# Shaping a minibinder interface against a carboxypeptidase inhibitor

The starting design is a helical minibinder of 65 residues that rests its second and third helices against a carboxypeptidase inhibitor from Cucujiformia. All structures here are generated by modelling, and effects on binding are predicted from them rather than measured.

Target sequence: MLPSFVLLFFISSTAFSIESNFYREEPCANVRGYCVLEKECPHSVESSFKQLCRNQMNEGAVCCQNFPTKQLNCLQLHNECKRKSECPDFINLGQKGCKPGDTCCVLVS

Starting binder sequence: SQKEMIKEIKELIKEVKAKAKSQSPEKKKRIEKIVKSIEKEIEKGNVDNLSVIRKALFQVLDELQ

Predicted complex (target, then binder):
């Protein structure tokens, strides 16, 4: 039987590297998912979720639920860094890696 | 529909409030500010912002996971 510890080591090294920069799609966002490469999702993706990033499927995008978003900066969350004075409070997510004086503001479009 | 989205937003607000109780004081304060502002937008009856409000609540919930 193959030693499982070797496989865990390699998987752990690549599991936290987010290489994709797919844009938000409503069907996927409606189920609290993010459009990412299948290899970037830390769990298996149900077939019904593979179709929720339809505009980006040809590039390998799948809808990953319960994606570990705490490590993502504002742009990786598909939002925009704006001056604090330009972001309405109801969509102001906080700093999230933006420069001092800016805030992570939910992208309206 | 707008009625279904408003219902979902109200449920998300309840979930955010519940999960925010166990967060650090700084994070809890920031989240409470967002929630208060969202509640004001809904009370105004402005339905044009429902989609972005829903997205904001999803991302707050993801932060609280």
């Amino acid at each position: 039987m193959l030693p499982s510890f070797v496989l865990l080591f390699f998987i752990s090294s690549t599991a936290f590297s987010i290489e994709s920069n797919f844009y938000r799609e409503e069907p996927c966002a409606n189920v609290r998912g993010y459009c990412v490469l299948e290899k970037e999702c830390p769990h298996s993706v149900e077939s019904s979720f593979k179709q929720l990033c339809r505009n980006q499927m040809n590039e390998g995008a799948v809808c990953c639920q319960n994606f570990p978003t705490k490590q993502l900066n504002c742009l990786q969350l598909h939002n925009e860094c704006k001056r604090k004075s330009e972001c309405p409070d109801f969509i102001n997510l906080g700093q999230k890696g933006c420069k001092p004086g800016d805030t992570c503001c939910v992208l309206v479009s | 529909s707008q009625k279904e989205m408003i219902k979902e937003i109200k449920e998300l607000i309840k979930e955010v409030k519940a999960k925010a109780k166990s967060q650090s004081p700084e994070k809890k304060k920031r989240i409470e500010k967002i929630v208060k502002s969202i509640e004001k937008e809904i009370e105004k009856g402005n339905v044009d912002n429902l989609s972005v409000i829903r997205k904001a609540l999803f991302q707050v919930l993801d932060e609280l996971q």

Binder residues S37, I38 and E41 in helix 2 join N49 and I53 in helix 3 around the aromatic ring of target F90. Farther along helix 3, the binder's F58 lies against target R32, its Q59 hydrogen-bonds to target Y34 and N79, and its E63 forms a salt bridge with target K96.

Each round makes substitutions in the parent sequence, meaning the best binder so far, and compares the variant with that parent.

## Round 1: R30N

R30N, in helix 2, leaves predicted binding about the same. The arginine donates a hydrogen bond to the backbone of target L93, while the shorter asparagine makes no lasting contact. Binder I34 gains packing against target F90, so the lost bond may be either minor or compensated. The parent keeps R30.

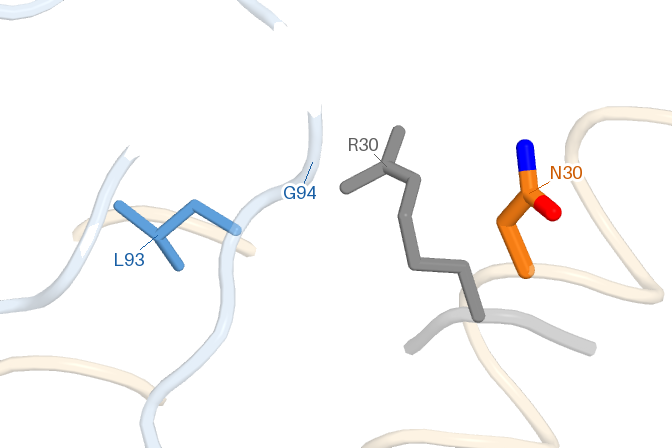
R30N near target L93 and G94, with the old side chain in gray, the new one in orange and target residues in blue. In every panel, a dashed line is a polar contact in that particular model; the text follows the consensus of the predictions, so the two can differ.

## Round 2: E15L/E63I

The pair E15L/E63I ranks lower than the parent sequence and is set aside. Binder E15, in helix 1, has no stable contact with the target, whereas E63 pairs with target K96. Isoleucine cannot form that salt bridge, which is a plausible cause, but the variant's placement is uncertain and the substitutions are not tested separately.

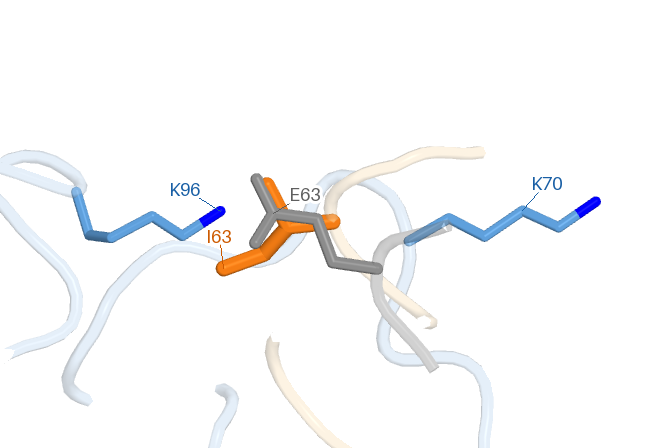
E63I beside target K70 and K96.

## Round 3: I34V

With I34V, in helix 2, predicted binding is essentially unchanged. Isoleucine only grazes target D89, F90, N92 and L93, and valine settles against F90. Both side chains are branched and hydrophobic, and either appears to fit beside this loop. I34 stays.

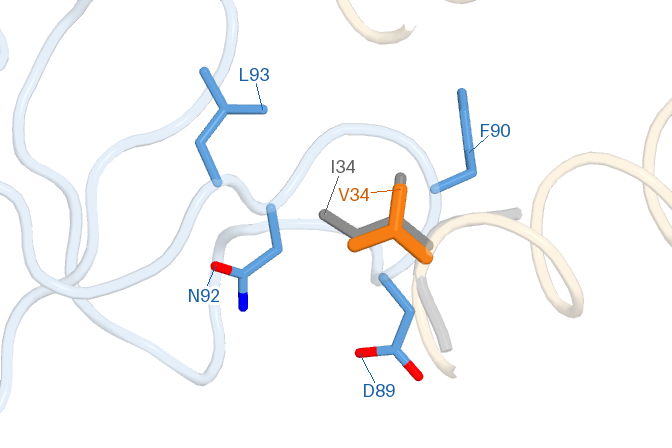
I34V next to target D89, F90, N92 and L93.

## Round 4: S51E/A56D

S51E/A56D, both in helix 3, scores far below the parent and is discarded. Binder S51 sits at the edge of target E26, and A56 lightly meets target F90, I91, L93 and V106. The variant cannot be placed reliably. Glutamate might repel target E26, and aspartate would bring a charge into hydrophobic surroundings, so either could be responsible.

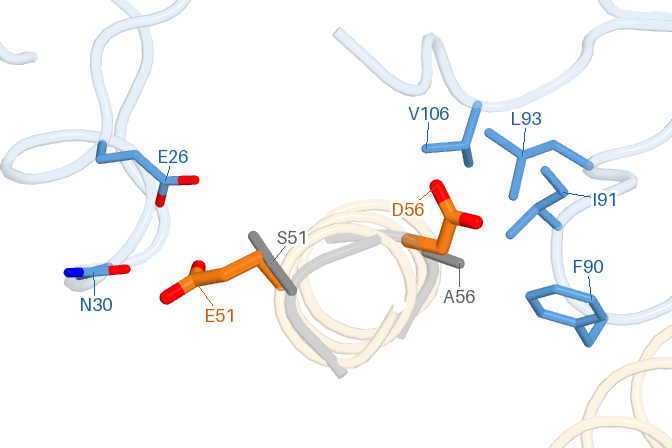
S51E/A56D laid onto the parent's pose, with target E26, N30, F90, I91, L93 and V106.

## Round 5: K55T

K55T, in helix 3, is predicted to strengthen binding greatly. The lysine lies against target R24 and V106 and hydrogen-bonds to target N79 and the H78 backbone. Threonine keeps the V106 contact and forms a hydrogen bond with R24.

Elsewhere, binder S51 gains a hydrogen bond to target R24, and binder I34 closes against target F90 and I91. The benefit may therefore come from a better seating of both helices. This variant becomes the parent sequence.

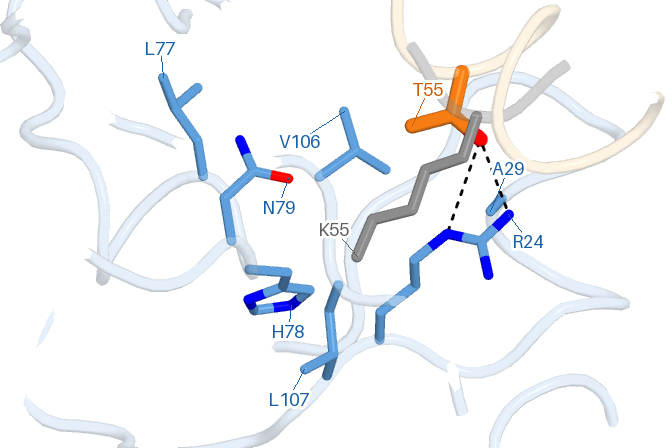
K55T among target R24, H78, N79 and V106.

## Round 6: E41D/A56R

E41D/A56R underperforms badly in silico and is not carried forward. In the parent, binder E41 rests on target F90 and A56 faces the neighbouring hydrophobic patch. Aspartate has less reach than glutamate, while arginine adds bulk and charge where there seems to be little room. Without a dependable model of the complex, neither can be singled out.

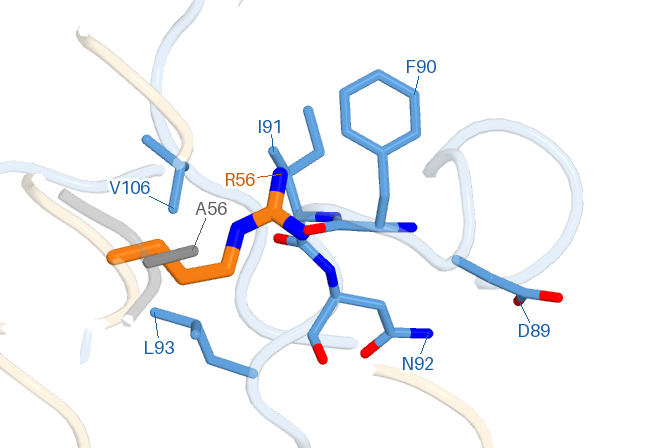
A56R superimposed on the parent's pose, facing target F90, I91, L93 and V106.

## Round 7: N49G

The helix 3 substitution N49G ranks about level with the parent. Glycine gives up the asparagine's packing against target F90, while binder T55 gains packing against target R24. This part of the surface around F90 appears dispensable, but removing it brings no advantage, and N49 remains.

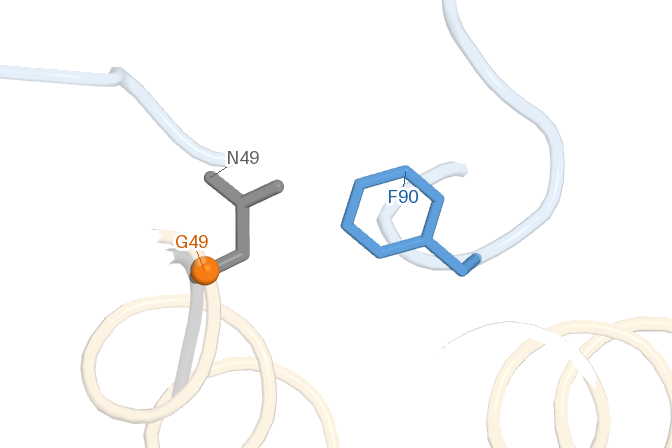
N49G beside target F90.

## Round 8: S37A

Predicted binding holds steady with S37A. Alanine still lies against target D89 and F90 but lacks the hydroxyl that bonds to the F90 backbone. Close fit thus seems to matter more here than the hydrogen bond. The parent retains serine.

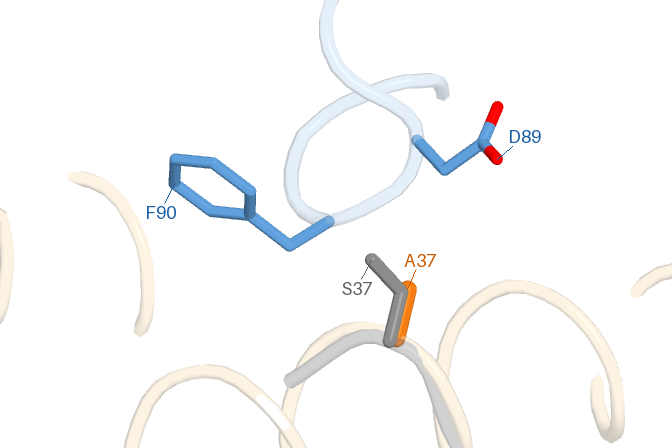
S37A against target D89 and F90.

## Round 9: F58K

F58K is predicted to weaken binding sharply. Phenylalanine offers target R32 an uncharged aromatic surface, a common partner for arginine. Lysine still touches R32 but brings a positive charge close to it, and binder S51 and R54 lose contacts in the region of target E26 and N30. Repulsion probably unsettles this stretch of helix 3, and F58 is kept.

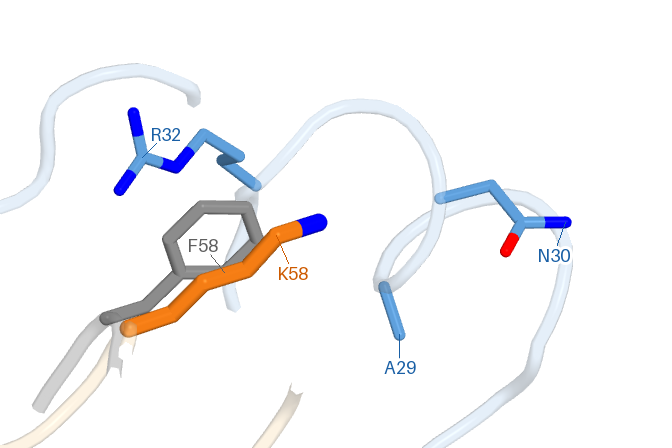
F58K with target A29, N30 and R32.

## Round 10: S37G

S37G scores below the parent sequence, which stays in place. Glycine loses the serine's packing and hydrogen bond and only brushes target F90. Binder I34 also parts from target I91, although binder R30 gains contact with target L93. Since alanine is tolerated, the likely cost is the missing side-chain carbon, perhaps with added flexibility in helix 2.

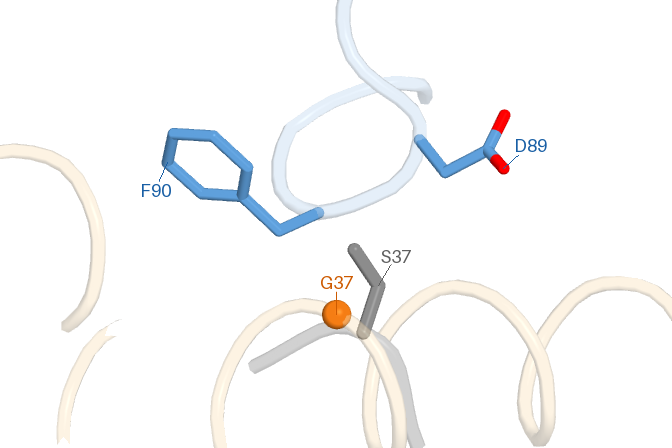
S37G opposite target D89 and F90.

## Round 11: S37W

With S37W, predicted binding is greatly reduced. Tryptophan reaches target F90 but no longer meets D89, and binder I34, E41 and S51 lose their packing against target I91, F90 and E26, respectively. Such scattered losses suggest that the large ring pushes the surfaces out of register. The substitution is dropped.

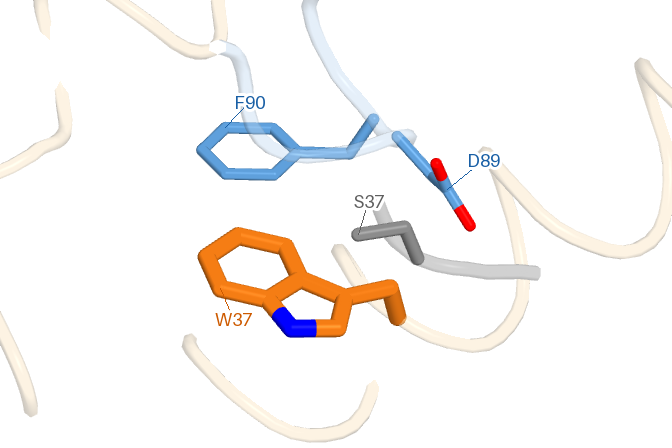
S37W alongside target D89 and F90.

## Round 12: R30Y

R30Y scores on a par with the parent and is not adopted. Like asparagine before it, tyrosine loses the hydrogen bond to the backbone of target L93 and finds no steady replacement. A neutral result from such different side chains suggests that the bond contributes little.

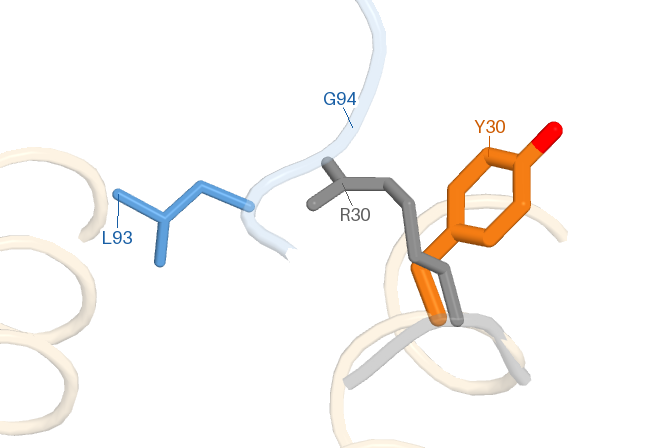
R30Y near target L93 and G94.

## Round 13: S37G/I53M

Together, S37G/I53M leave predicted binding roughly unchanged. Glycine again makes only faint contact with target F90, binder I34 loses target I91, and binder R30 gains packing against target L93. Methionine at binder position 53 rests on F90, as isoleucine does.

Because S37G alone ranks lower, I53M appears to offset its cost, though the contacts do not show how. Neither substitution is carried forward.

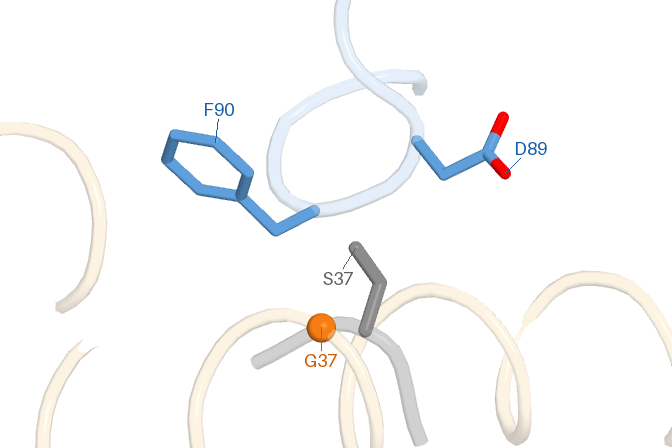
S37G from the S37G/I53M variant, with target D89 and F90.

## Round 14: D62K

D62K, in helix 3, ranks far lower than the parent. Aspartate forms a salt bridge with target R32, and the lysine variant has no trustworthy placement on the target. Reversing the charge presumably turns attraction into repulsion, in keeping with F58K beside the same arginine. D62 is retained.

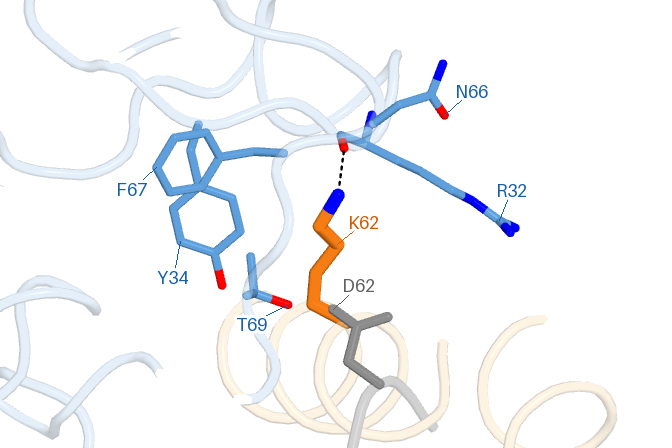
D62K near target R32, Y34 and T69.

## Round 15: S37M

S37M underperforms the parent by a wide margin in silico and is rejected. Methionine keeps the packing against target D89 and F90 but loses the backbone hydrogen bond, and binder Q59 loses its bond to target Y34. Alanine does without that backbone bond at no evident cost, so excess size is the likelier problem, as with tryptophan.

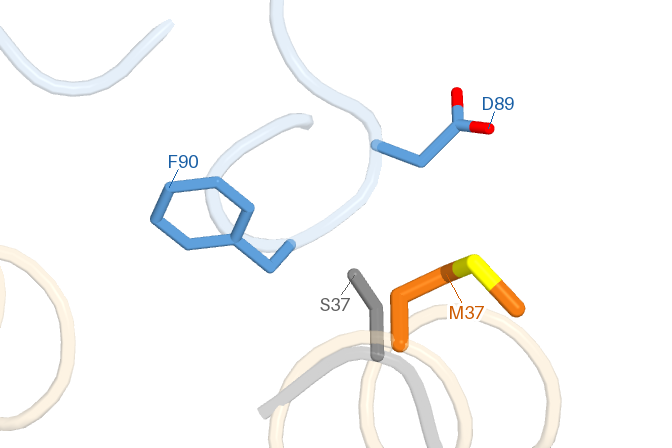
S37M facing target D89 and F90.

## Round 16: A56F

A large drop in predicted binding follows A56F. Where alanine makes only glancing contact, phenylalanine presses against target F90, I91, N92, L93 and V106, and binder V52 gains target V108. However, binder I34 comes away from target F90 and I91, and binder R30 loses its bond to target L93.

The ring seems to wedge this loop away from helix 2, so even a hydrophobic side chain can be costly in a hydrophobic site. A56 stays.

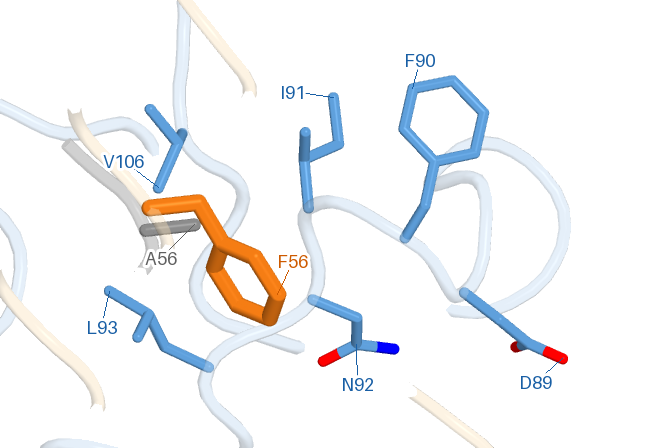
A56F among target F90, I91, N92, L93 and V106.

## Round 17: M5L/L61E

M5L/L61E outperforms the parent in silico. Binder position 5, in helix 1, has no stable target contact with either side chain. In helix 3, L61 merely skims target R32, whereas E61 forms a salt bridge with it.

Added negative charge beside this arginine is the likeliest explanation, although a contribution from M5L cannot be excluded. Both substitutions enter the parent sequence.

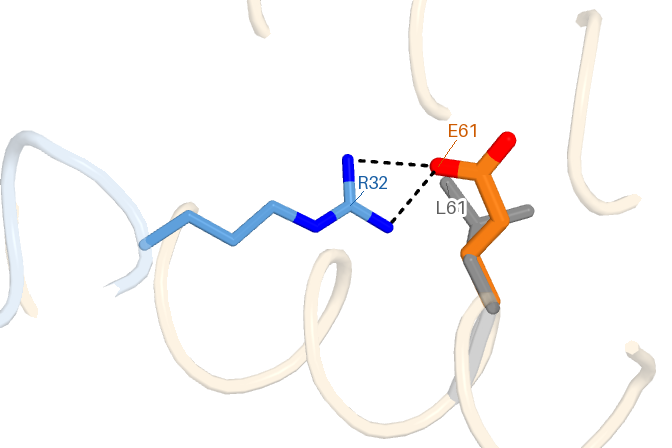
L61E beside target R32.

## Round 18: T55K

T55K, which restores the starting lysine, scores above the parent and is carried forward. Threonine contacts target R24 and V106. The lysine now lies along target R24 and A29, forms a salt bridge with target E26 and hydrogen-bonds to target N30. Binder R54 gains a bond to the backbone of that asparagine, while binder S51 releases target R24 and E26.

The lysine replaced in round 5 reaches instead toward target H78 and N79. Its different arrangement in the presence of M5L/L61E may explain the reversed ranking: the value of a side chain can depend on the sequence around it.

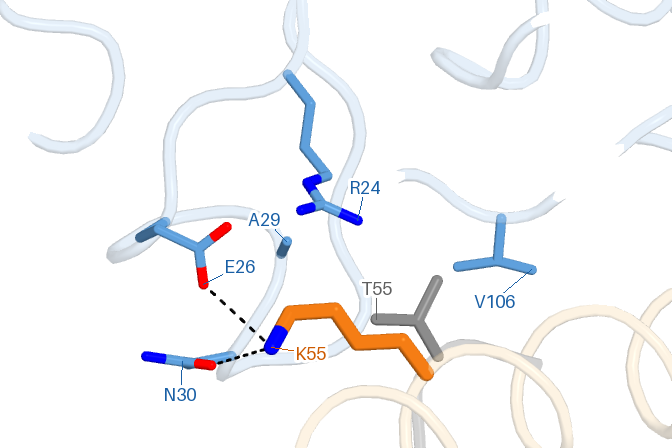
T55K with target R24, E26, A29, N30 and V106.

## Round 19: K55E

Predicted binding is reduced by K55E. Glutamate forms a salt bridge with target R24 and touches target V106, but gives up the lysine's contacts with target E26, A29 and N30. The backbone of binder F58 gains a hydrogen bond to target R32, while binder Q59 loses its bonds to target Y34 and the L77 backbone. The new pairing apparently fails to repay these losses, and K55 remains.

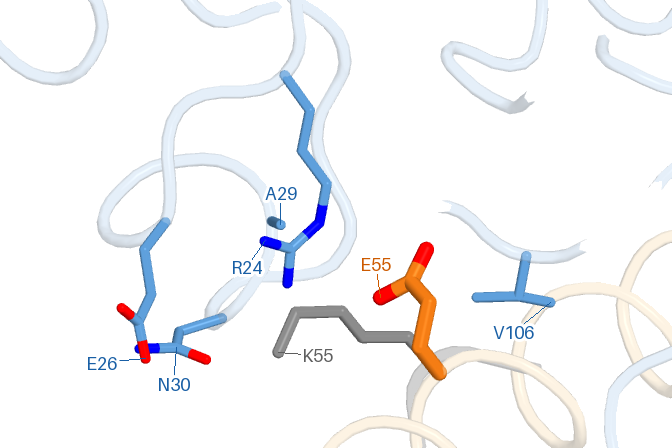
K55E amid target R24, E26, A29, N30 and V106.

## What this target wants from a binder

The best design overall comes from round 18. It ranks far higher than the start, from which it differs only by M5L/L61E, and its interface is modelled with confidence.

Final binder sequence: SQKELIKEIKELIKEVKAKAKSQSPEKKKRIEKIVKSIEKEIEKGNVDNLSVIRKALFQVEDELQ

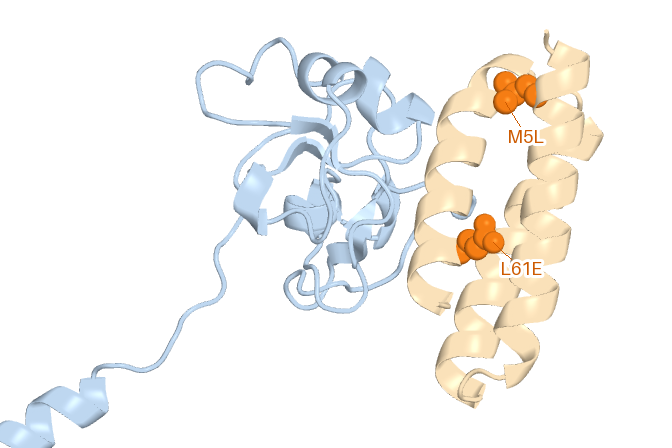
The final complex, with the target in pale blue, the binder in pale orange and side chains that differ from the start as orange spheres.

The predictions favor a close, largely hydrophobic fit around target F90, I91 and V106, supplied by binder I34, I38, V52 and I53 with E41 alongside. Within this surface they favor small side chains: serine or alanine at binder position 37, and alanine at 56. Bulky replacements at either site rank far lower, and glycine at 37 falls short unless paired with I53M. Binder positions 30 and 49 tolerate the substitutions tried.

Around target R32, the preferred arrangement is an aromatic residue at binder position 58 and acidic residues at 61 and 62, with positive charge avoided at 58 and 62. An acid at binder position 63, opposite target K96, also seems worth keeping, although the evidence for both 61 and 63 comes from paired substitutions.

At binder position 55 the preference depends on context. Threonine ranks well above lysine in the starting sequence, but in the final one, lysine reaching target E26 and N30 outranks both threonine and glutamate. The predictions also appear to favor preserving the hydrogen bonds from binder Q59 to target Y34, N79 and the L77 backbone, so any new contact is best weighed against those it displaces.